An aspartate on one of the target's helices sits amid other acidic side chains, with a tyrosine-bearing loop nearby. This is the site on a barnase inhibitor from Actinomycetes, possibly one domain of a larger protein, that an 85-residue helical minibinder is designed against. All structures and binding effects here are model predictions, and experiments might show something different.

Target sequence: MIQRASGQTATQIAEQATARGAHPHVLDGQKVRTRQQFYAAIATALDFPEYFGKNLDALHDLLTDLDWLPGGDHVLIWSGHKALRGAEPDSYAALCEVLSDAADYTEHGRSFSVVLTEK

Starting binder: SLFFPRREVSVEEGIRILRELFRYLREKALRGEPISREEAISYLYWRKRFRKYFSKEEQNELVALKLYLRRRFGPEFREIVERAR

The two are predicted to dock like this:
Amino acid sequence: MIQRASGQTATQIAEQATARGAHPHVLDGQKVRTRQQFYAAIATALDFPEYFGKNLDALHDLLTDLDWLPGGDHVLIWSGHKALRGAEPDSYAALCEVLSDAADYTEHGRSFSVVLTEK
Amino acid sequence: SLFFPRREVSVEEGIRILRELFRYLREKALRGEPISREEAISYLYWRKRFRKYFSKEEQNELVALKLYLRRRFGPEFREIVERAR
């Protein structure tokens, strides 16, 4: 499930995540207008391993794993997400579906969640 | 069925095990043959540890088999992934 944080900045959301012991990861989406740009941005935000295959299935696989990151809860904070929604709406829909599906997975000691913000 | 007990192995042996498991299970998938929970767990265990030594093209094939298993097992797949840790 993807949460929307109307009126909050990525910084505010990250501070809240840190305060509750989670690990925030900010994806600045202001200049992300293609699916390929999204793969690069999320790989940076979540420190994806070099072998990331840059497709929807590979993305889901890594998001349900996260073993290269510390244990605990991981929060992806996607700011400026409407840039992709406006430029490539089918890609935006497909990526959001993968993110939502991956966020439903909870492994022992790790979780993944997504927060969207307009800022 | 093909069985590889969980143990510390060399990089070369881990790659061989993962290739053997992949080829075996891919063939079962192509023939529509049942894949057991133990076979799926074994595949995911070795894949997690040795997929980094495979080319990007090969890793896409490894992912496709994982997704096939996810579809085949449905709600049970989360437990299979957890047991493969």
């Amino acid at each position: 499930m993807i949460q929307r944080a109307s009126g909050q900045t990525a910084t505010q959301i990250a501070e809240q995540a840190t305060a509750r012991g989670a690990h925030p990861h900010v994806l600045d989406g202001q200049k992300v207008r293609t699916r390929q740009q999204f793969y690069a941005a999320i790989a940076t935000a979540l420190d994806f391993p070099e072998y990331f295959g840059k497709n929807l299935d590979a993305l889901h696989d890594l998001l349900t794993d996260l073993d290269w990151l510390p244990g605990g809860d991981h929060v992806l904070i996607w700011s400026g997400h409407k840039a992709l929604r406006g430029a490539e709406p089918d890609s935006y829909a497909a990526l959001c579906e993968v993110l939502s599906d991956a966020a439903d997975y909870t492994e022992h000691g790790r979780s993944f969640s997504v927060v969207l913000t307009e800022k | 069925s093909l069985f590889f007990p969980r143990r510390e192995v060399s990089v070369e042996e881990g790659i061989r095990i993962l290739r053997e498991l992949f080829r075996y299970l891919r063939e079962k998938a192509l023939r529509g043959e049942p894949i057991s929970r133990e076979e799926a767990i074994s595949y995911l265990y070795w894949r997690k540890r040795f997929r980094k030594y495979f080319s990007k093209e090969e890793q896409n094939e490894l992912v496709a088999l994982k997704l096939y298993l996810r579809r085949r097992f449905g709600p049970e797949f989360r437990e299979i992934v957890e047991r493969a840790r």

That aspartate is the target's Asp61. The binder faces it and its surroundings with helices 2 and 3, while helix 4 reaches toward the target's Tyr105. Each trial edits the incumbent, meaning the best design so far, and is compared with it.

Q: Is V63Y likely to hurt the interaction with the target?

A: Yes, it is predicted to hurt. The binder's Val63, in helix 3, rests against the target's Asp57 and Asp61. With tyrosine there, the model cannot place the binder reliably, so the new contacts are unknown. A large aromatic ring may simply not fit where the helices meet. Valine stays.

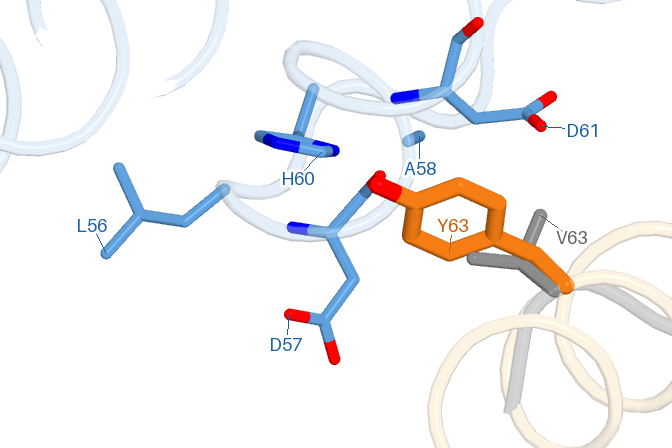
V63Y near the target's Asp57, Ala58 and Asp61, with the variant laid onto the earlier design's pose, the old side chain in gray, the new one in orange and target residues in blue. In every panel, a dashed line is a polar contact in that particular model; only those that persist from model to model count as bonds in the text.

Q: In which direction, if any, does R51S move binding?

A: Downward: predicted binding deteriorates. Arg51, in the binder's helix 2, lies against the target's Tyr51, hydrogen-bonds to it, and forms salt bridges with Asp61 and Asp65. The serine variant has no dependable pose. Serine is short and uncharged, so it probably cannot span the tyrosine and the acids as arginine does. The edit is dropped.

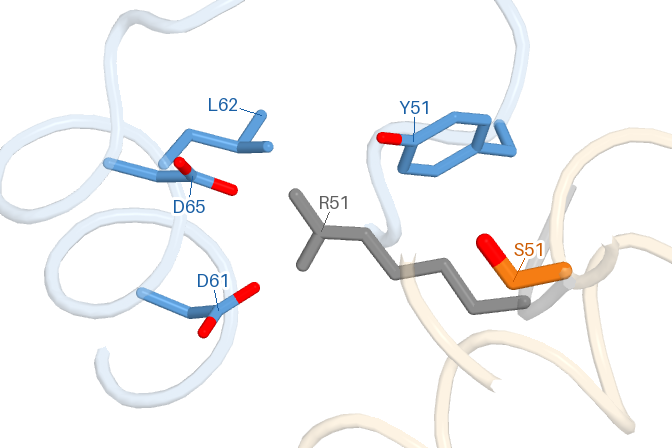
R51S beside the target's Tyr51, Asp61, Leu62 and Asp65.

Q: Would K48R be a step backward for this binder?

A: No, in the prediction it is more like standing still. The binder's Lys48, in helix 2, pairs with the target's Asp65 and Asp67. Arginine keeps those salt bridges, leans on Asp65 and reaches Glu107, but it also approaches the target's positively charged Arg110. Gain and repulsion may cancel. The incumbent keeps its lysine.

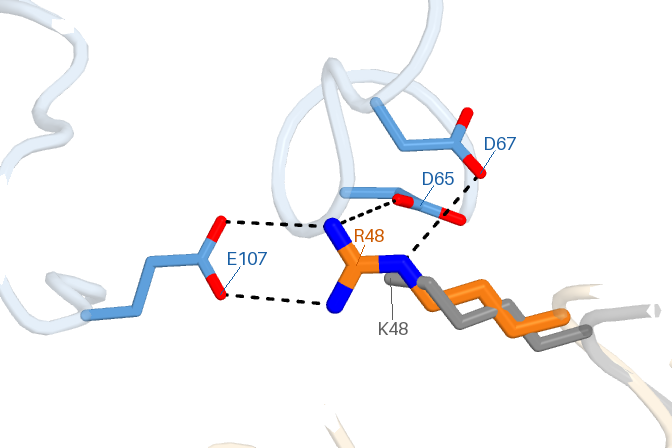
K48R with the target's Asp65, Asp67 and Glu107.

Q: Should R47Q be expected to harm the interaction?

A: Yes, the model suggests it does. Arg47, in the binder's helix 2, forms a salt bridge with the target's Asp61. Glutamine can donate hydrogen bonds but carries no charge, and the variant's placement becomes uncertain. The likely inference is that polarity alone is not enough beside this acid. Arginine remains.

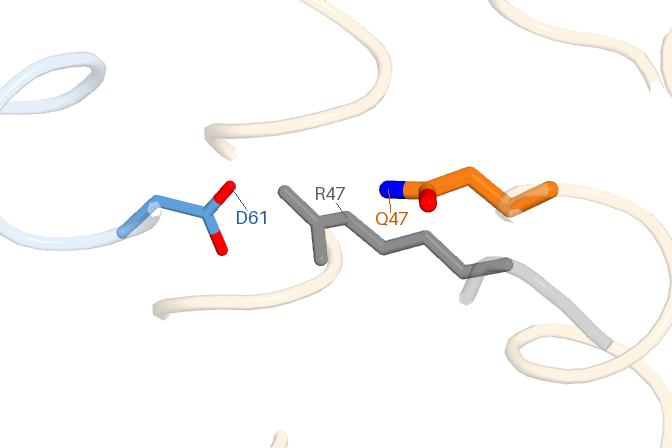
R47Q next to the target's Asp61.

Q: Which way does binding go with R51E?

A: Downward: it is computed to weaken. The edit reverses the charge of the binder residue that links the target's Tyr51 with Asp61 and Asp65. No trustworthy pose emerges, but a glutamate would presumably be repelled by the aspartates that attract arginine. The incumbent is unchanged.

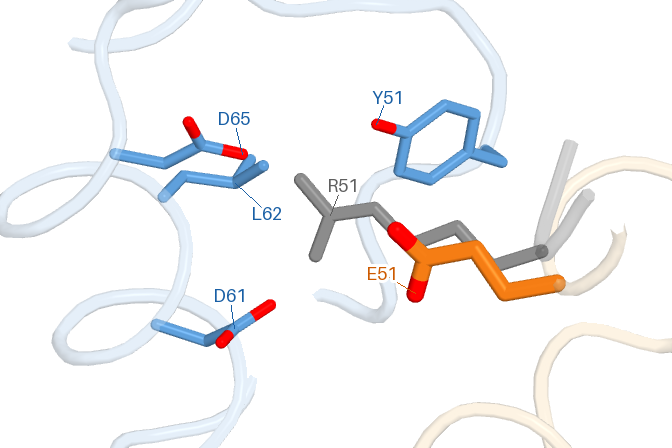
R51E among the target's Tyr51, Asp61, Leu62 and Asp65.

Q: Does K56P set the binder back?

A: No, it is a predicted step forward. Lys56, near the start of the binder's helix 3, sits close to the target's Lys54, a like charge. Proline removes that pairing and just grazes the target's Tyr51, while the binder's Arg78 no longer rests on the target's Asp104. Relief of repulsion may explain the gain, and proline is generally well tolerated in a helix's first turn. This variant becomes the incumbent.

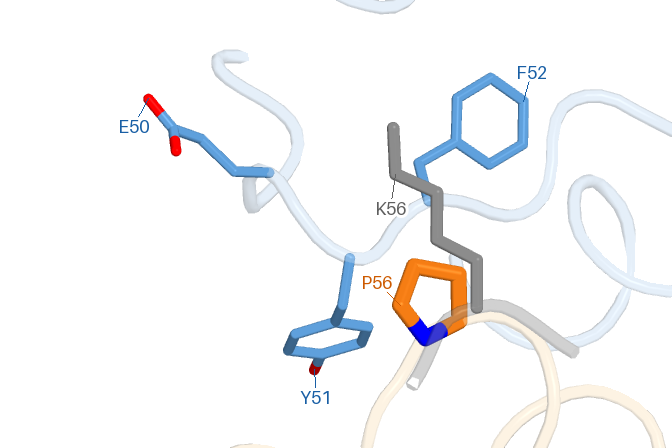
K56P alongside the target's Glu50, Tyr51 and Phe52.

Q: Is L67M likely to damage the interaction?

A: No, it should actually help, according to the model. Leu67, in the binder's helix 3, touches the target's Asp57, whereas methionine lies across both Asp57 and Asp61. Farther away, the binder's Arg78 gains a salt bridge with the target's Asp104. A longer, unbranched side chain may follow the surface of the target's helix more closely. L67M joins K56P in the incumbent.

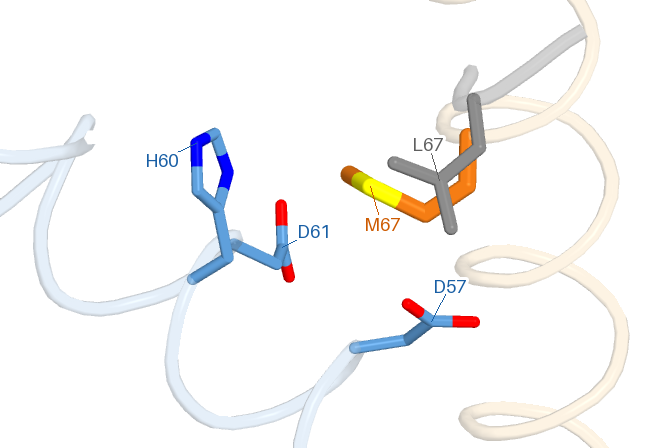
L67M against the target's Asp57, His60 and Asp61.

Q: What is the direction of any change in binding for F77V?

A: Steeply downward: predicted binding is much poorer. In the incumbent, Phe77 of the binder's helix 4 leans against the target's Tyr105. With valine, the model finds no convincing arrangement of the complex. The smaller side chain may lose that aromatic contact, or leave the binder's own helices less well supported. Phenylalanine is kept.

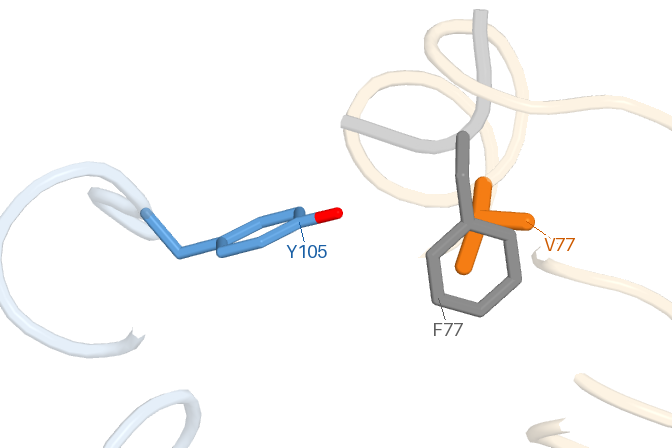
F77V near the target's Tyr105.

Q: Would F77N be a step backward?

A: Yes, modelled binding worsens. Asparagine only brushes the target's Tyr105, where phenylalanine sits against it. The binder's Met67 gains contact with the target's His60 and its Arg70 hydrogen-bonds to Tyr105, but its Arg78 loses the salt bridge to Asp104. Both replacements suggest that a large hydrophobic ring is useful here, though the contacts do not explain why valine fares worse. The edit is set aside.

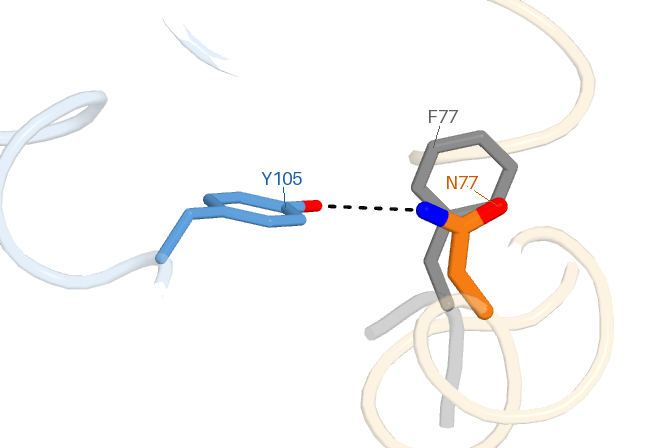
F77N beside the target's Tyr105.

Q: Is V63A likely to hurt the interaction?

A: Yes, it is predicted to hurt badly. Alanine trims away the branches with which the binder's Val63 meets the target's Asp57 and Asp61, and the pose is no longer reliable. Since tyrosine also loses, this spot seems to call for a particular size, with alanine perhaps leaving a gap. Valine stays.

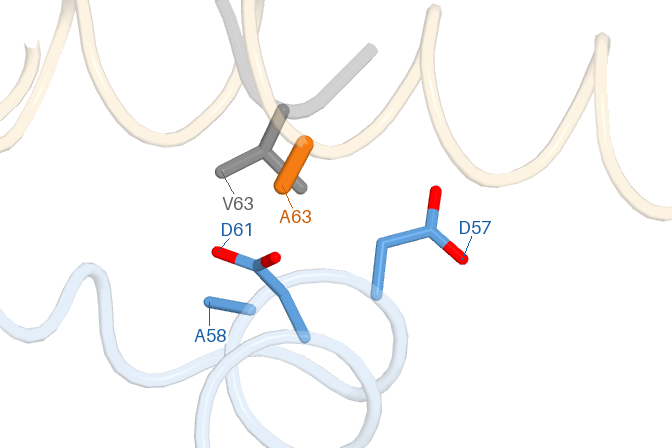
V63A facing the target's Asp57, Ala58 and Asp61.

Q: For R47E, does binding move up, down or not at all?

A: Sharply down, in the prediction. The binder's Arg47, a salt-bridge partner of the target's Asp61, gives way to another acid, and the model cannot settle on a placement. Together with the glutamine result, this suggests that losing the positive charge is costly and that reversing it adds repulsion. The edit is not carried forward.

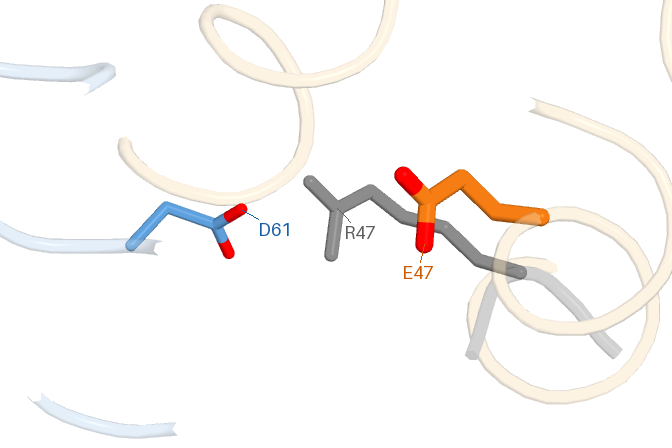
R47E by the target's Asp61.

Q: Is E82D a step backward for the binder?

A: No, predicted binding stays about where it is. In the incumbent, Glu82 of the binder's helix 4 lies near the target's Glu107, a like charge. The shorter aspartate leaves that pairing behind and makes faint contact with the target's Thr106, while the binder's Lys48 picks up a salt bridge to Glu107. These changes at the rim seem to matter little, and glutamate is retained.

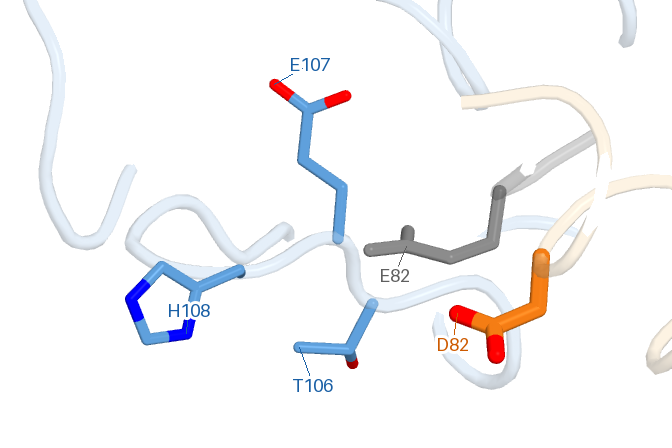
E82D near the target's Thr106, Glu107 and His108.

Q: Is R51A likely to harm the interaction?

A: Yes, a large loss is predicted. The binder's Arg51 engages the target's Tyr51, Asp61 and Asp65, whereas alanine offers only a methyl group and yields no credible pose. It adds neither bulk nor negative charge, so the loss probably reflects what arginine itself supplies. The incumbent stands.

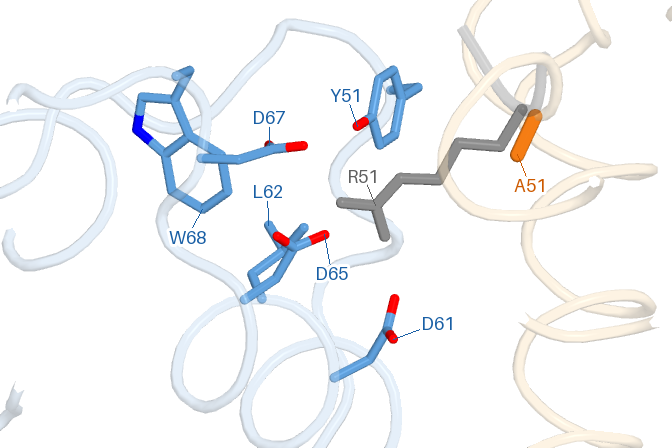
R51A, with the variant laid onto the earlier design's pose, near the target's Tyr51, Asp61, Asp65 and Asp67.

Q: In which direction, if any, does Q59N move binding?

A: Strongly upward: predicted binding improves a great deal. At position 59, in the binder's helix 3, both glutamine and asparagine lie against the target's Tyr51, so the local contact does not explain the gain.

The differences are elsewhere. The binder's Arg51 adds a salt bridge to the target's Asp67, its Pro56 settles onto Tyr51, and its Asn60 meets Gly53. In exchange, the binder's Arg70 stops resting on the target's His60, its Phe77 leaves Tyr105, and its Arg78 loses the salt bridge to Asp104. An amide shorter by one carbon may let helix 3 sit closer to the tyrosine loop, at some cost to helix 4. Q59N enters the incumbent.

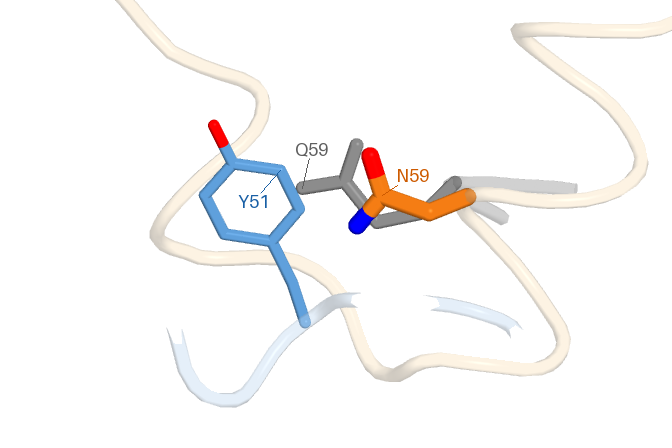
Q59N against the target's Tyr51.

Q: Would V63S take the binder backward?

A: Yes, computed binding worsens greatly. Serine touches the target's Asp61 and hydrogen-bonds to it, but gives up valine's contact with Asp57. The binder's Arg70 also returns to rest on the target's His60. As with alanine, the side chain is probably too small to fill the space, and a new hydrogen bond does not compensate. Valine is kept.

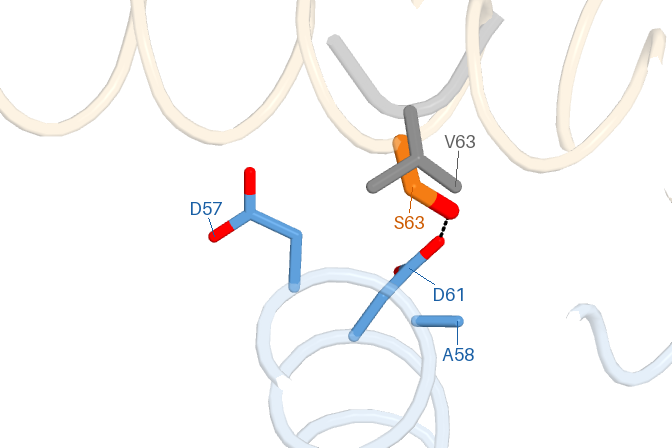
V63S with the target's Asp57, Ala58 and Asp61.

Q: Is R51Y likely to hurt the interaction?

A: Yes, severely, according to the model. The binder's new tyrosine still contacts and hydrogen-bonds to the target's Tyr51, and it also hydrogen-bonds to Asp65. However, arginine's salt bridges to Asp61, Asp65 and Asp67 vanish. The binder's Asn59 also parts from the target's Tyr51, and its Met67 from His60. Every replacement tried here removes the positive charge and loses, which suggests that bulk and hydrogen bonding cannot stand in for it. The edit is discarded.

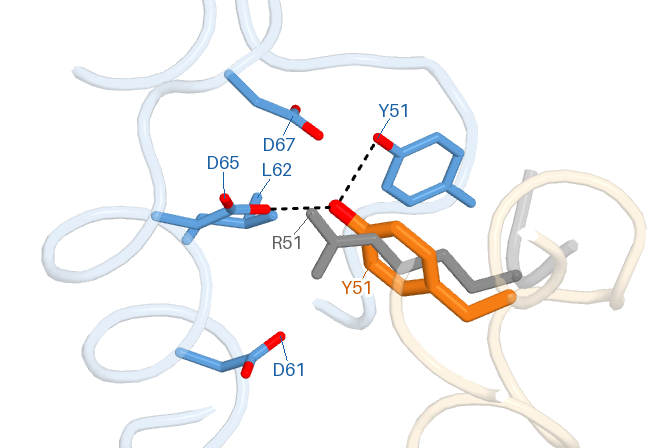
R51Y in the binder, surrounded by the target's Tyr51, Asp61, Asp65 and Asp67.

The best design overall carries K56P+Q59N+L67M. It is predicted to bind far better than the starting binder, with a confidently modelled interface.

Final binder: SLFFPRREVSVEEGIRILRELFRYLREKALRGEPISREEAISYLYWRKRFRKYFSPEENNELVALKMYLRRRFGPEFREIVERAR

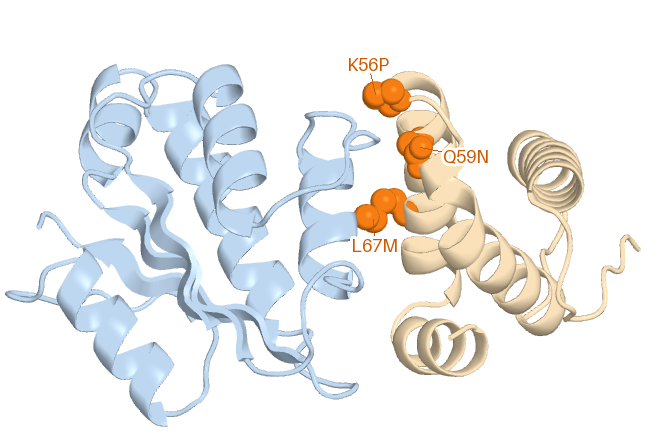
The whole final complex, with the target in pale blue, the binder in pale orange and the side chains that differ from the start as orange spheres.

For this target, the predictions favor positive charge aimed at the acidic patch. The binder's Arg47 pairs with the target's Asp61, and its Arg51 ties Asp61, Asp65 and Asp67 to Tyr51. Position 48 accepts lysine or arginine about equally. The binder's Lys66 and Arg70 add salt bridges to the target's Asp61 and Asp101, though no trial tests them.

Along the binder's helix 3, the predictions favor a close fit: valine at 63 and methionine at 67 against the target's Asp57 and Asp61, and proline at 56 and asparagine at 59 against its Tyr51. The binder's unedited Asn60 then hydrogen-bonds to the target's Asn55 and the backbone of Gly53. Phenylalanine is preferred at binder position 77, although its contact with the target's Tyr105 is absent from the final design, while shortening the acid at 82 makes little difference.

The predictions argue against neutral or acidic residues at binder positions 47 and 51, against a bulky ring or a very small side chain at 63, against smaller residues at 77, and probably against a positive charge at 56, beside the target's Lys54.